The target is the transcriptional regulator MraZ from Alkaliphilus oremlandii.

Target sequence: MFIGEYNHAVDTKGRVSIPAKFREELGEHFILTKGLDNCLFIYSSDEWGILENKLKQLPMTNKDARAFVRFFFSGASECELDSQGRIRIPANLREHALLEKEAIIIGVGTRVEIWSNVEWEKYNSDDNLSYDEIANKMAELGI

Starting minibinder sequence: DNEELLSPELREKFYQLALSVARELKRRGKKSVQILQASIFLLEEFGVPFSIAFRAYAEVMEEQ

Folding the sequences together gives this model.
Amino acid sequence: MFIGEYNHAVDTKGRVSIPAKFREELGEHFILTKGLDNCLFIYSSDEWGILENKLKQLPMTNKDARAFVRFFFSGASECELDSQGRIRIPANLREHALLEKEAIIIGVGTRVEIWSNVEWEKYNSDDNLSYDEIANKMAELGI
Amino acid sequence: DNEELLSPELREKFYQLALSVARELKRRGKKSVQILQASIFLLEEFGVPFSIAFRAYAEVMEEQ
Repeated sequence: MFIGEYNHAVDTKGRVSIPAKFREELGEHFILTKGLDNCLFIYSSDEWGILENKLKQLPMTNKDARAFVRFFFSGASECELDSQGRIRIPANLREHALLEKEAIIIGVGTRVEIWSNVEWEKYNSDDNLSYDEIANKMAELGI
Repeated sequence: DNEELLSPELREKFYQLALSVARELKRRGKKSVQILQASIFLLEEFGVPFSIAFRAYAEVMEEQ
């Protein structure tokens, strides 16, 4: 389970240190892909396999399902840590996440996320649907 | 995905919850990517199966 928030530098070659607390659970090979916001997702190989199984349940005759699957898989690349515990983020993924010199790296349970500091601030300030609002909707439905 | 483990009544309630969430985010002017993220990843934290959440999202994105 990935937990915590870290601020690490991105070097001129697009490398970023992965927090030491995440490295054992990620393992030797893990998956870096586009997030749905301007961020990146990292999954261990095991968690990626779980996600793949969920995604194959989507109806591939539906164009929205195909677009979603294409988005996730086309941006995905296998990564491994270098001897200093860093990954190199491909240029297309740095462009997607709007990464420059700093990265905010967070654990959100089953995955790790990488954000630029600017995009992380914007996400936290946005009018997002609150957990209380969802809980109220559940109560109304008798869940 | 564990949709098949749910009673038909609970599946319908989860579907209605997912519709309500997607519609509210759409009403707030969120972009489709943000609605998709909430419909799939946020609702999973409340026990909504991925397949149900995506079907609701897809329906809402087709609404006028």

All structures and binding changes described here are computed predictions, not experimental observations.

Round 1 changes binder Lys31 to Ser and Gln37 to Met. Lys31 sits in a loop with no lasting hold on the target, while Gln37, on helix 2, rests against target Leu36. This binder is predicted to bind about as strongly as its parent, the starting design, so neither change is kept. Ser31 stays free, and Met37 reaches target Phe68 and Phe71 as well as Leu36. The extra nonpolar contact brings no evident gain, perhaps because binder Leu25 loses target Leu129.

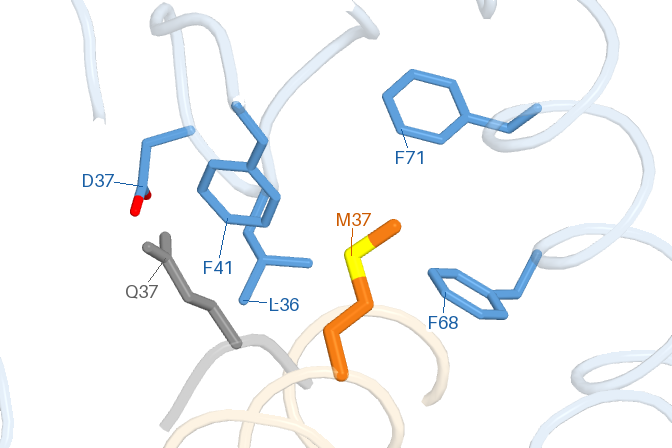
Gln37 to Met, with the old side chain in gray, the new one in orange, and target Leu36, Asp37, Phe41, Phe68 and Phe71 in blue. Throughout, dashed lines are the polar contacts of just the one model drawn; the description keeps to bonds found in a majority of the models.

Round 2 changes Phe50 to Leu and Ala58 to Glu on the binder's helix 3. Phe50 lies against target Lys54 and Leu55, and Ala58 has no regular partner. In the model, the pair leaves the binder neither more nor less potent, and the parent stays. Leu50 keeps target Lys54 and trades Leu55 for Leu58, while Glu58 engages nothing. An aromatic ring seems dispensable at position 50.

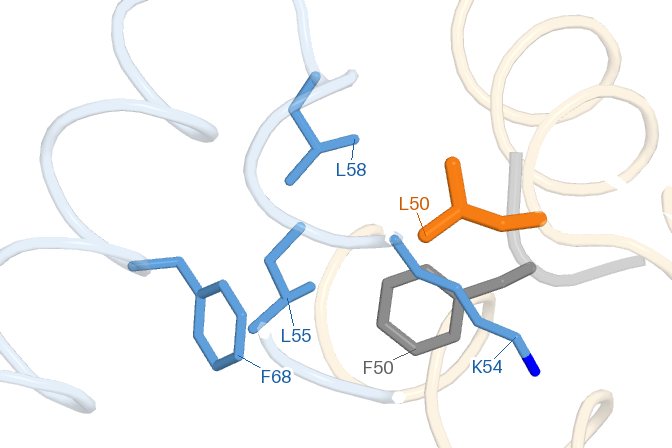
Phe50 to Leu beside target Lys54, Leu55, Leu58 and Phe68.

Round 3 changes binder Arg28 to Glu and Phe46 to Met. Arg28, on helix 1, forms salt bridges with target Asp127 and Glu133 and touches Leu129. Phe46, on helix 2, nestles among target Tyr131, Ile134 and Met138. The predicted effect is unfavorable, and both are dropped. Met46 keeps the same neighbors, but Glu28 loses all of the arginine's. Putting a negative charge beside the target's acidic side chains is the likelier cause, though the changes are not tested separately.

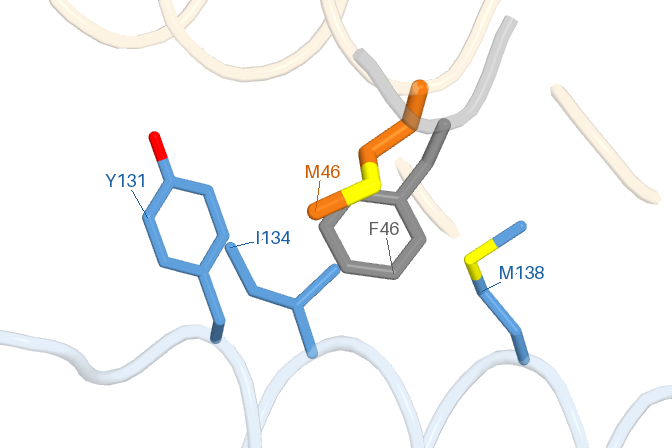
Phe46 to Met among target Tyr131, Ile134 and Met138.

Round 4 changes binder Gln37 to Tyr and Ala58 to His. Of the old residues, only Gln37 touches the target, at Leu36. The calculation suggests essentially unchanged binding, so the parent stands. Tyr37 meets target Leu36 and Phe41, and His58 hydrogen bonds to target Asn62. Meanwhile the binder's own Phe41 loses target Leu36 and helix 1 gives up some contacts while making others, so gains and losses may cancel.

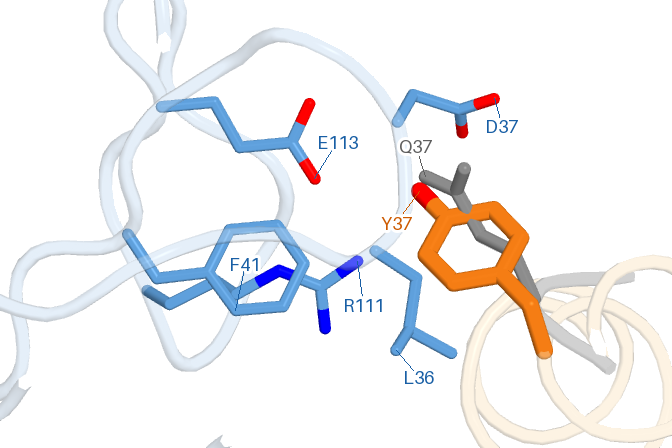
Gln37 to Tyr with target Leu36, Asp37, Phe41, Arg111 and Glu113.

Round 5 changes Lys31 to Pro in the binder's loop and Glu62 to Ala on helix 3. Neither old residue has a consistent partner on the target. The variant is expected to bind about as well as the parent and is not kept. The new residues also stay off the interface, which probably explains why they matter little.

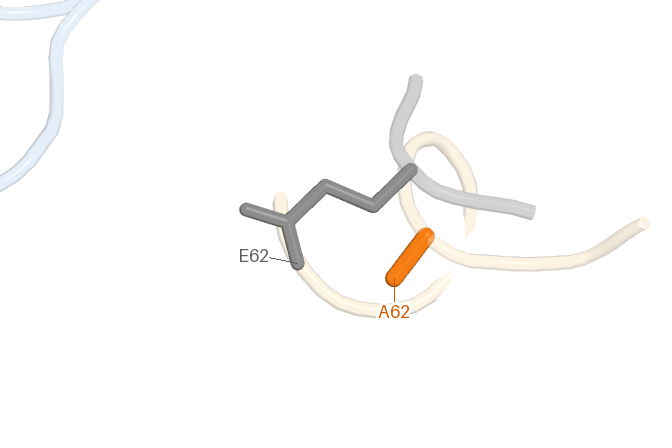
Glu62 to Ala, with no target residue near enough to draw.

Round 6 changes binder Lys13 to Trp and Arg28 to Glu. Lys13 hydrogen bonds to the backbone of target Gly142 and touches Ile143, while Arg28 pairs with target Asp127 and Glu133. Together the changes render the binder far less potent in the model, and they are discarded. The binder can no longer be placed reliably, so its new contacts are unknown. Removing anchors at widely spaced points along helix 1 could explain this, but the tryptophan's share is uncertain.

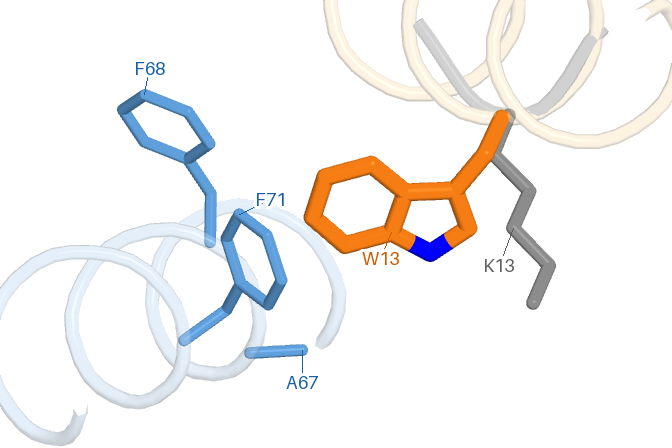
Lys13 to Trp, with the old binder overlaid on the new pose and target Ala67, Phe68 and Phe71 drawn.

Round 7 changes binder Phe14 to Tyr and Gln37 to Leu. The old residues touch target Ile143 and Leu36, respectively. The computed effect is roughly neutral, and the parent remains. Each replacement keeps its predecessor's partner, suggesting that an added hydroxyl at 14 and a nonpolar side chain at 37 are tolerated without offering much.

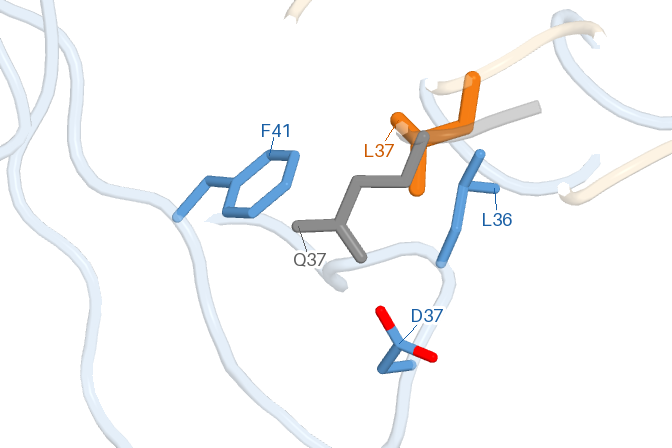
Gln37 to Leu near target Leu36, Asp37 and Phe41.

Round 8 changes binder Gln34 to Lys, Ala38 to Glu and Phe50 to Leu. The first two, on helix 2, have no stable contacts, and Phe50 lies against target Lys54 and Leu55. The prediction points to better binding, and this becomes the parent. Lys34 hydrogen bonds to the backbone of target Leu36, Glu38 only grazes that residue, and Leu50 sits against target Lys54 and Leu58. Since Leu50 was part of a neutral pair in round 2, the lysine's new bond is a plausible source of the gain, though nothing isolates it.

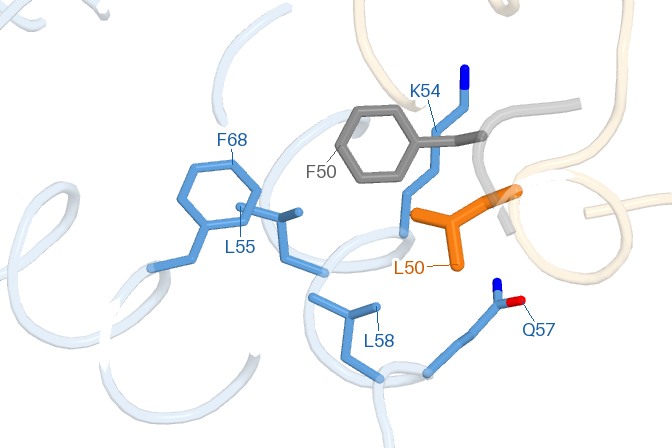
Phe50 to Leu with target Lys54, Leu55, Gln57, Leu58 and Phe68.

Round 9 changes Phe14 to Val and Ser20 to Asp on the binder's helix 1, where they touch target Ile143 and Lys137, respectively. Predicted binding is about as strong as the parent's, and neither is carried forward. Val14 hardly reaches target Ile143, while Asp20 makes a salt bridge with target Lys137. The charge pair may offset the lost packing, or both may count for little.

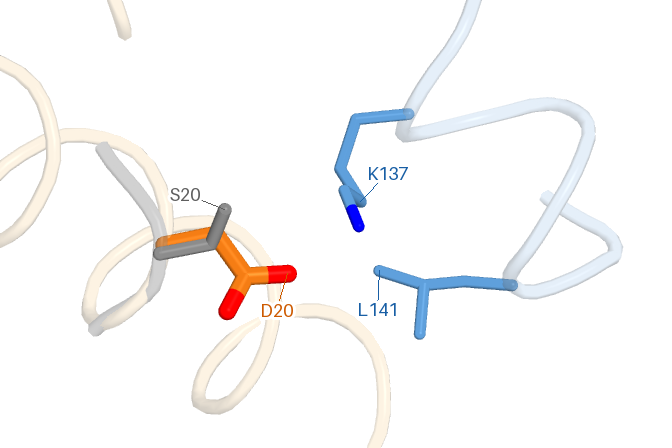
Ser20 to Asp beside target Lys137 and Leu141.

Round 10 changes binder Arg28 to Lys and Leu42 to Ala. In this parent, Arg28 bridges to target Asp127 and Glu133, bonds to the backbone of Asp127 and Asn128, and touches Leu129. Leu42, on helix 2, contacts target Leu129, Tyr131 and Ile134. The pair makes the modelled binder slightly more potent, and both changes are kept. Lys28 holds only target Asp127, still through a salt bridge, and Ala42 just brushes the leucine's former partners. Binder Glu44 adds packing against target Lys54, but the contacts do not really explain the small gain.

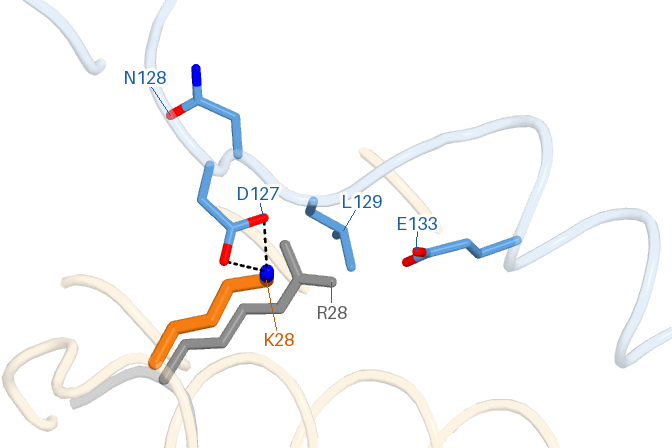
Arg28 to Lys facing target Asp127, Asn128, Leu129 and Glu133.

Round 11 changes binder Leu36 to Arg and Phe54 to Ile. This leucine, on helix 2, lies against target Asp64 and Ala65, and Phe54, on helix 3, covers target Pro59 and Asn62. The predicted effect is strongly unfavorable, so the parent stays. Arg36 touches target Asp64 without forming a salt bridge, and Ile54 shifts to target Leu58, Asp64 and Ala65. Binder Ser32 also loses its hydrogen bond to target Asp64. Either change could be upsetting the fit around this target loop.

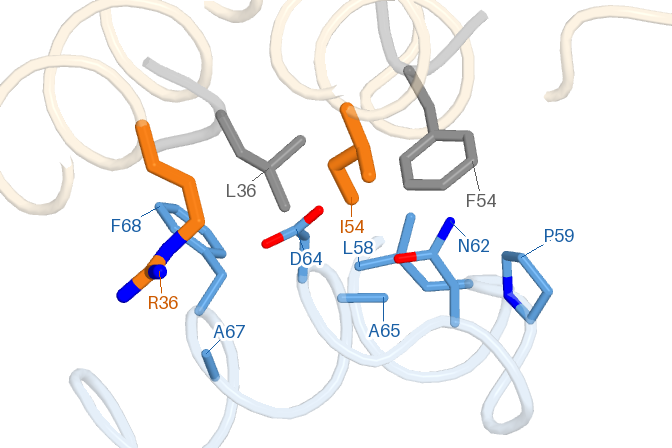
Phe54 to Ile and Leu36 to Arg near target Leu58, Pro59, Asn62, Asp64 and Ala65.

Round 12 changes binder Leu17 to Val, Lys28 to Tyr and Gln37 to Phe. Leu17, on helix 1, fits among target Ile134, Lys137 and Met138. Lys28 pairs with target Asp127, and Gln37 touches target Leu36 and Phe68. The calculation suggests much poorer binding, and all three are dropped. No trustworthy arrangement of the complex emerges. Shorter reach at 17, lost charge at 28 and bulk at 37 are all candidates, although Tyr37 was tolerated in round 4.

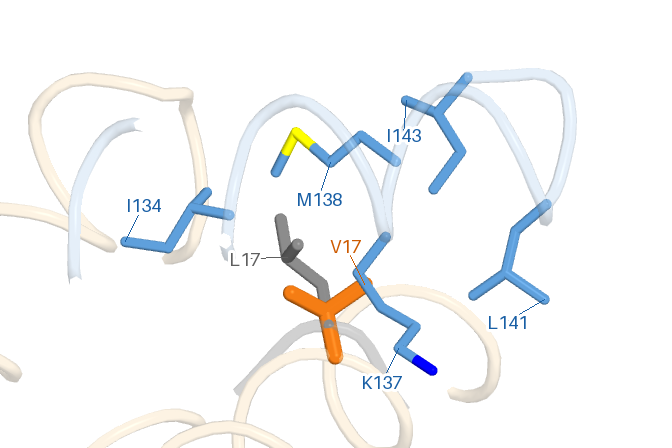
Leu17 to Val with target Ile134, Lys137, Met138, Leu141 and Ile143.

Round 13 changes Phe41 to Trp and Glu44 to Pro on the binder's helix 2. The phenylalanine sits in a hydrophobic cluster of target Leu36, Phe41, Leu51, Phe68 and Phe72, and Glu44 forms a salt bridge with target Lys54. This binder is predicted to bind far more weakly than the parent and is set aside. Trp41 gains target Tyr43 but loses target Phe41 and Phe68, and Pro44 gives up the salt bridge. Proline lacks the backbone hydrogen a helix needs, and the larger ring may fit poorly, so either could be responsible.

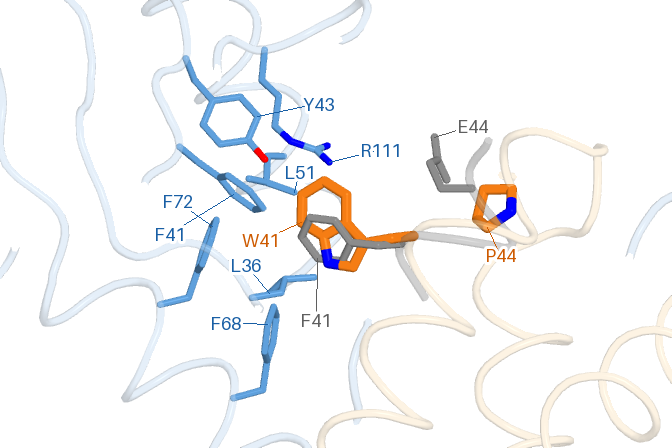
Phe41 to Trp and Glu44 to Pro with target Leu36, Phe41, Tyr43, Leu51, Phe68 and Phe72.

Round 14 changes binder Lys28 to Arg and Gln37 to Ala. Lys28 contacts only target Asp127, and Gln37 rests against target Leu36 and Phe68. The pair renders the binder more potent in the prediction, making it the new parent. Arg28 recovers target Glu133, Leu129 and the backbone bonds to Asp127 and Asn128. Ala37 keeps the glutamine's partners, and binder Lys34 gains a salt bridge with target Asp37. Arginine's broad charged group can serve more partners than lysine's amine, and alanine may let helix 2 seat better, but the credit cannot be divided.

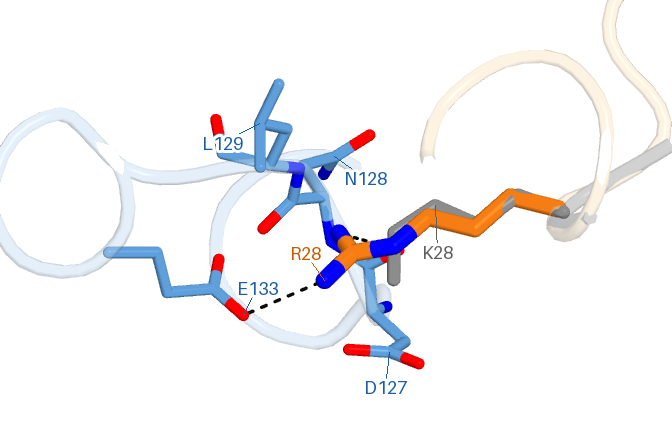
Lys28 to Arg facing target Asp127, Asn128, Leu129 and Glu133.

Round 15 changes binder Leu25 to Tyr and Ala37 to Lys. Leu25, on helix 1, touches target Leu129, and Ala37 faces target Leu36 and Phe68. The computed effect is very unfavorable, and neither is kept. Tyr25 adds target Asn128 and a bond to the Leu129 backbone, while Lys37 extends to target Phe71. Despite the added contacts, placing a charge among nonpolar side chains is probably costly, given that uncharged Met reached the same residues harmlessly in round 1. The bulkier Tyr25 may also contribute.

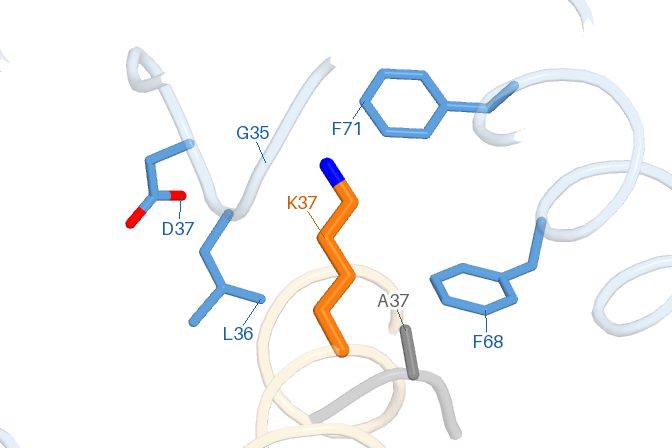
Ala37 to Lys among target Gly35, Leu36, Asp37, Phe68 and Phe71.

Round 16 changes binder Ala42 to Leu, Leu50 to Phe and Phe54 to Tyr. Ala42 skims target Tyr131 and Ile134, Leu50 contacts target Lys54, Leu55 and Leu58, and Phe54 covers target Pro59 and Asn62. The model suggests poorer binding, so the parent is retained. Leu42 presses against target Leu129, Tyr131 and Ile134, Phe50 swaps target Leu58 for Leu51, and Tyr54 adds target Leu58 and a hydrogen bond to Asn62. These contacts do not explain the loss. The larger residues may shift helix 1, where binder Leu17 loses target Ile134.

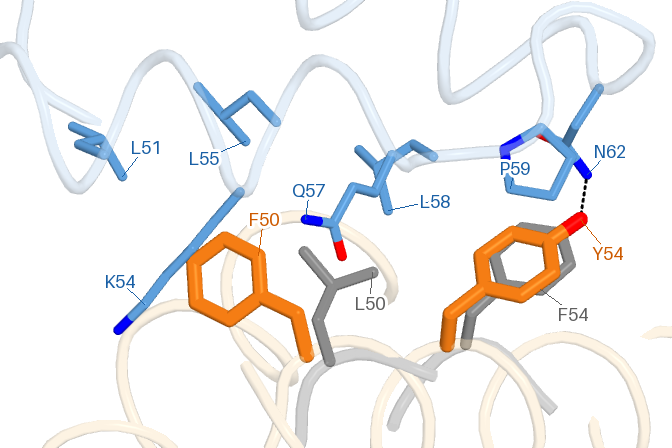
Leu50 to Phe and Phe54 to Tyr with target Leu51, Lys54, Leu55, Leu58, Pro59 and Asn62.

The best design is the one from round 14, predicted to bind far better than the start, with a confidently modelled interface. It carries Gln34 to Lys, Gln37 to Ala, Ala38 to Glu, Leu42 to Ala and Phe50 to Leu.

Final sequence: DNEELLSPELREKFYQLALSVARELKRRGKKSVKILAESIFALEEFGVPLSIAFRAYAEVMEEQ

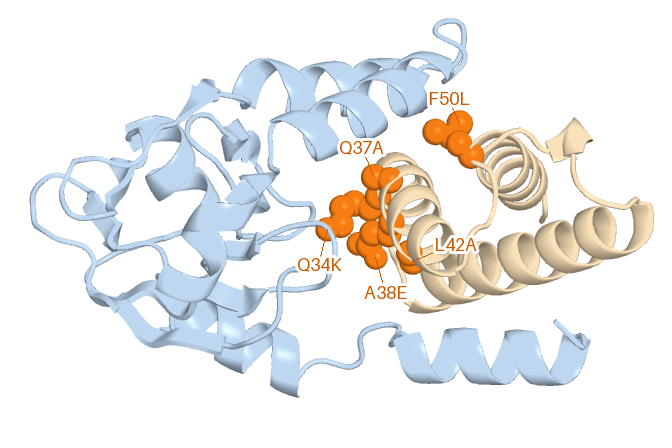
The whole final complex, with the target in pale blue, the binder in pale orange and side chains that differ from the start as orange spheres.

The predictions favor a binder with a hydrophobic center. Binder Phe41 occupies the cluster around target Leu51, Phe68 and Phe72, while binder Leu17, Val21, Leu25 and Phe46 cover the target stretch from Leu129 to Met138. Binder Leu36, Leu50 and Phe54 meet the target between Lys54 and Ala65. More bulk is not reliably better: the best design has alanine at binder positions 37 and 42, although 37 also tolerates several larger uncharged residues.

Around that center, the predictions favor matched charges: a positive residue at binder position 28, probably best Arg, for target Asp127 and Glu133, Lys34 for the target's Leu36 backbone and Asp37, and Glu44 for target Lys54. Binder Lys13 adds bonds to the backbone near the target's C terminus. Binder Glu38 sits close to the like charge of target Asp37 and may be just a passenger.

The predictions disfavor designs with Glu at binder position 28, Lys at 37, proline within helix 2, or the tested replacements of binder Lys13, Leu17, Leu25, Leu36, Phe41 and Phe54. Each of those came with other changes, so treat them as cautions rather than isolated effects.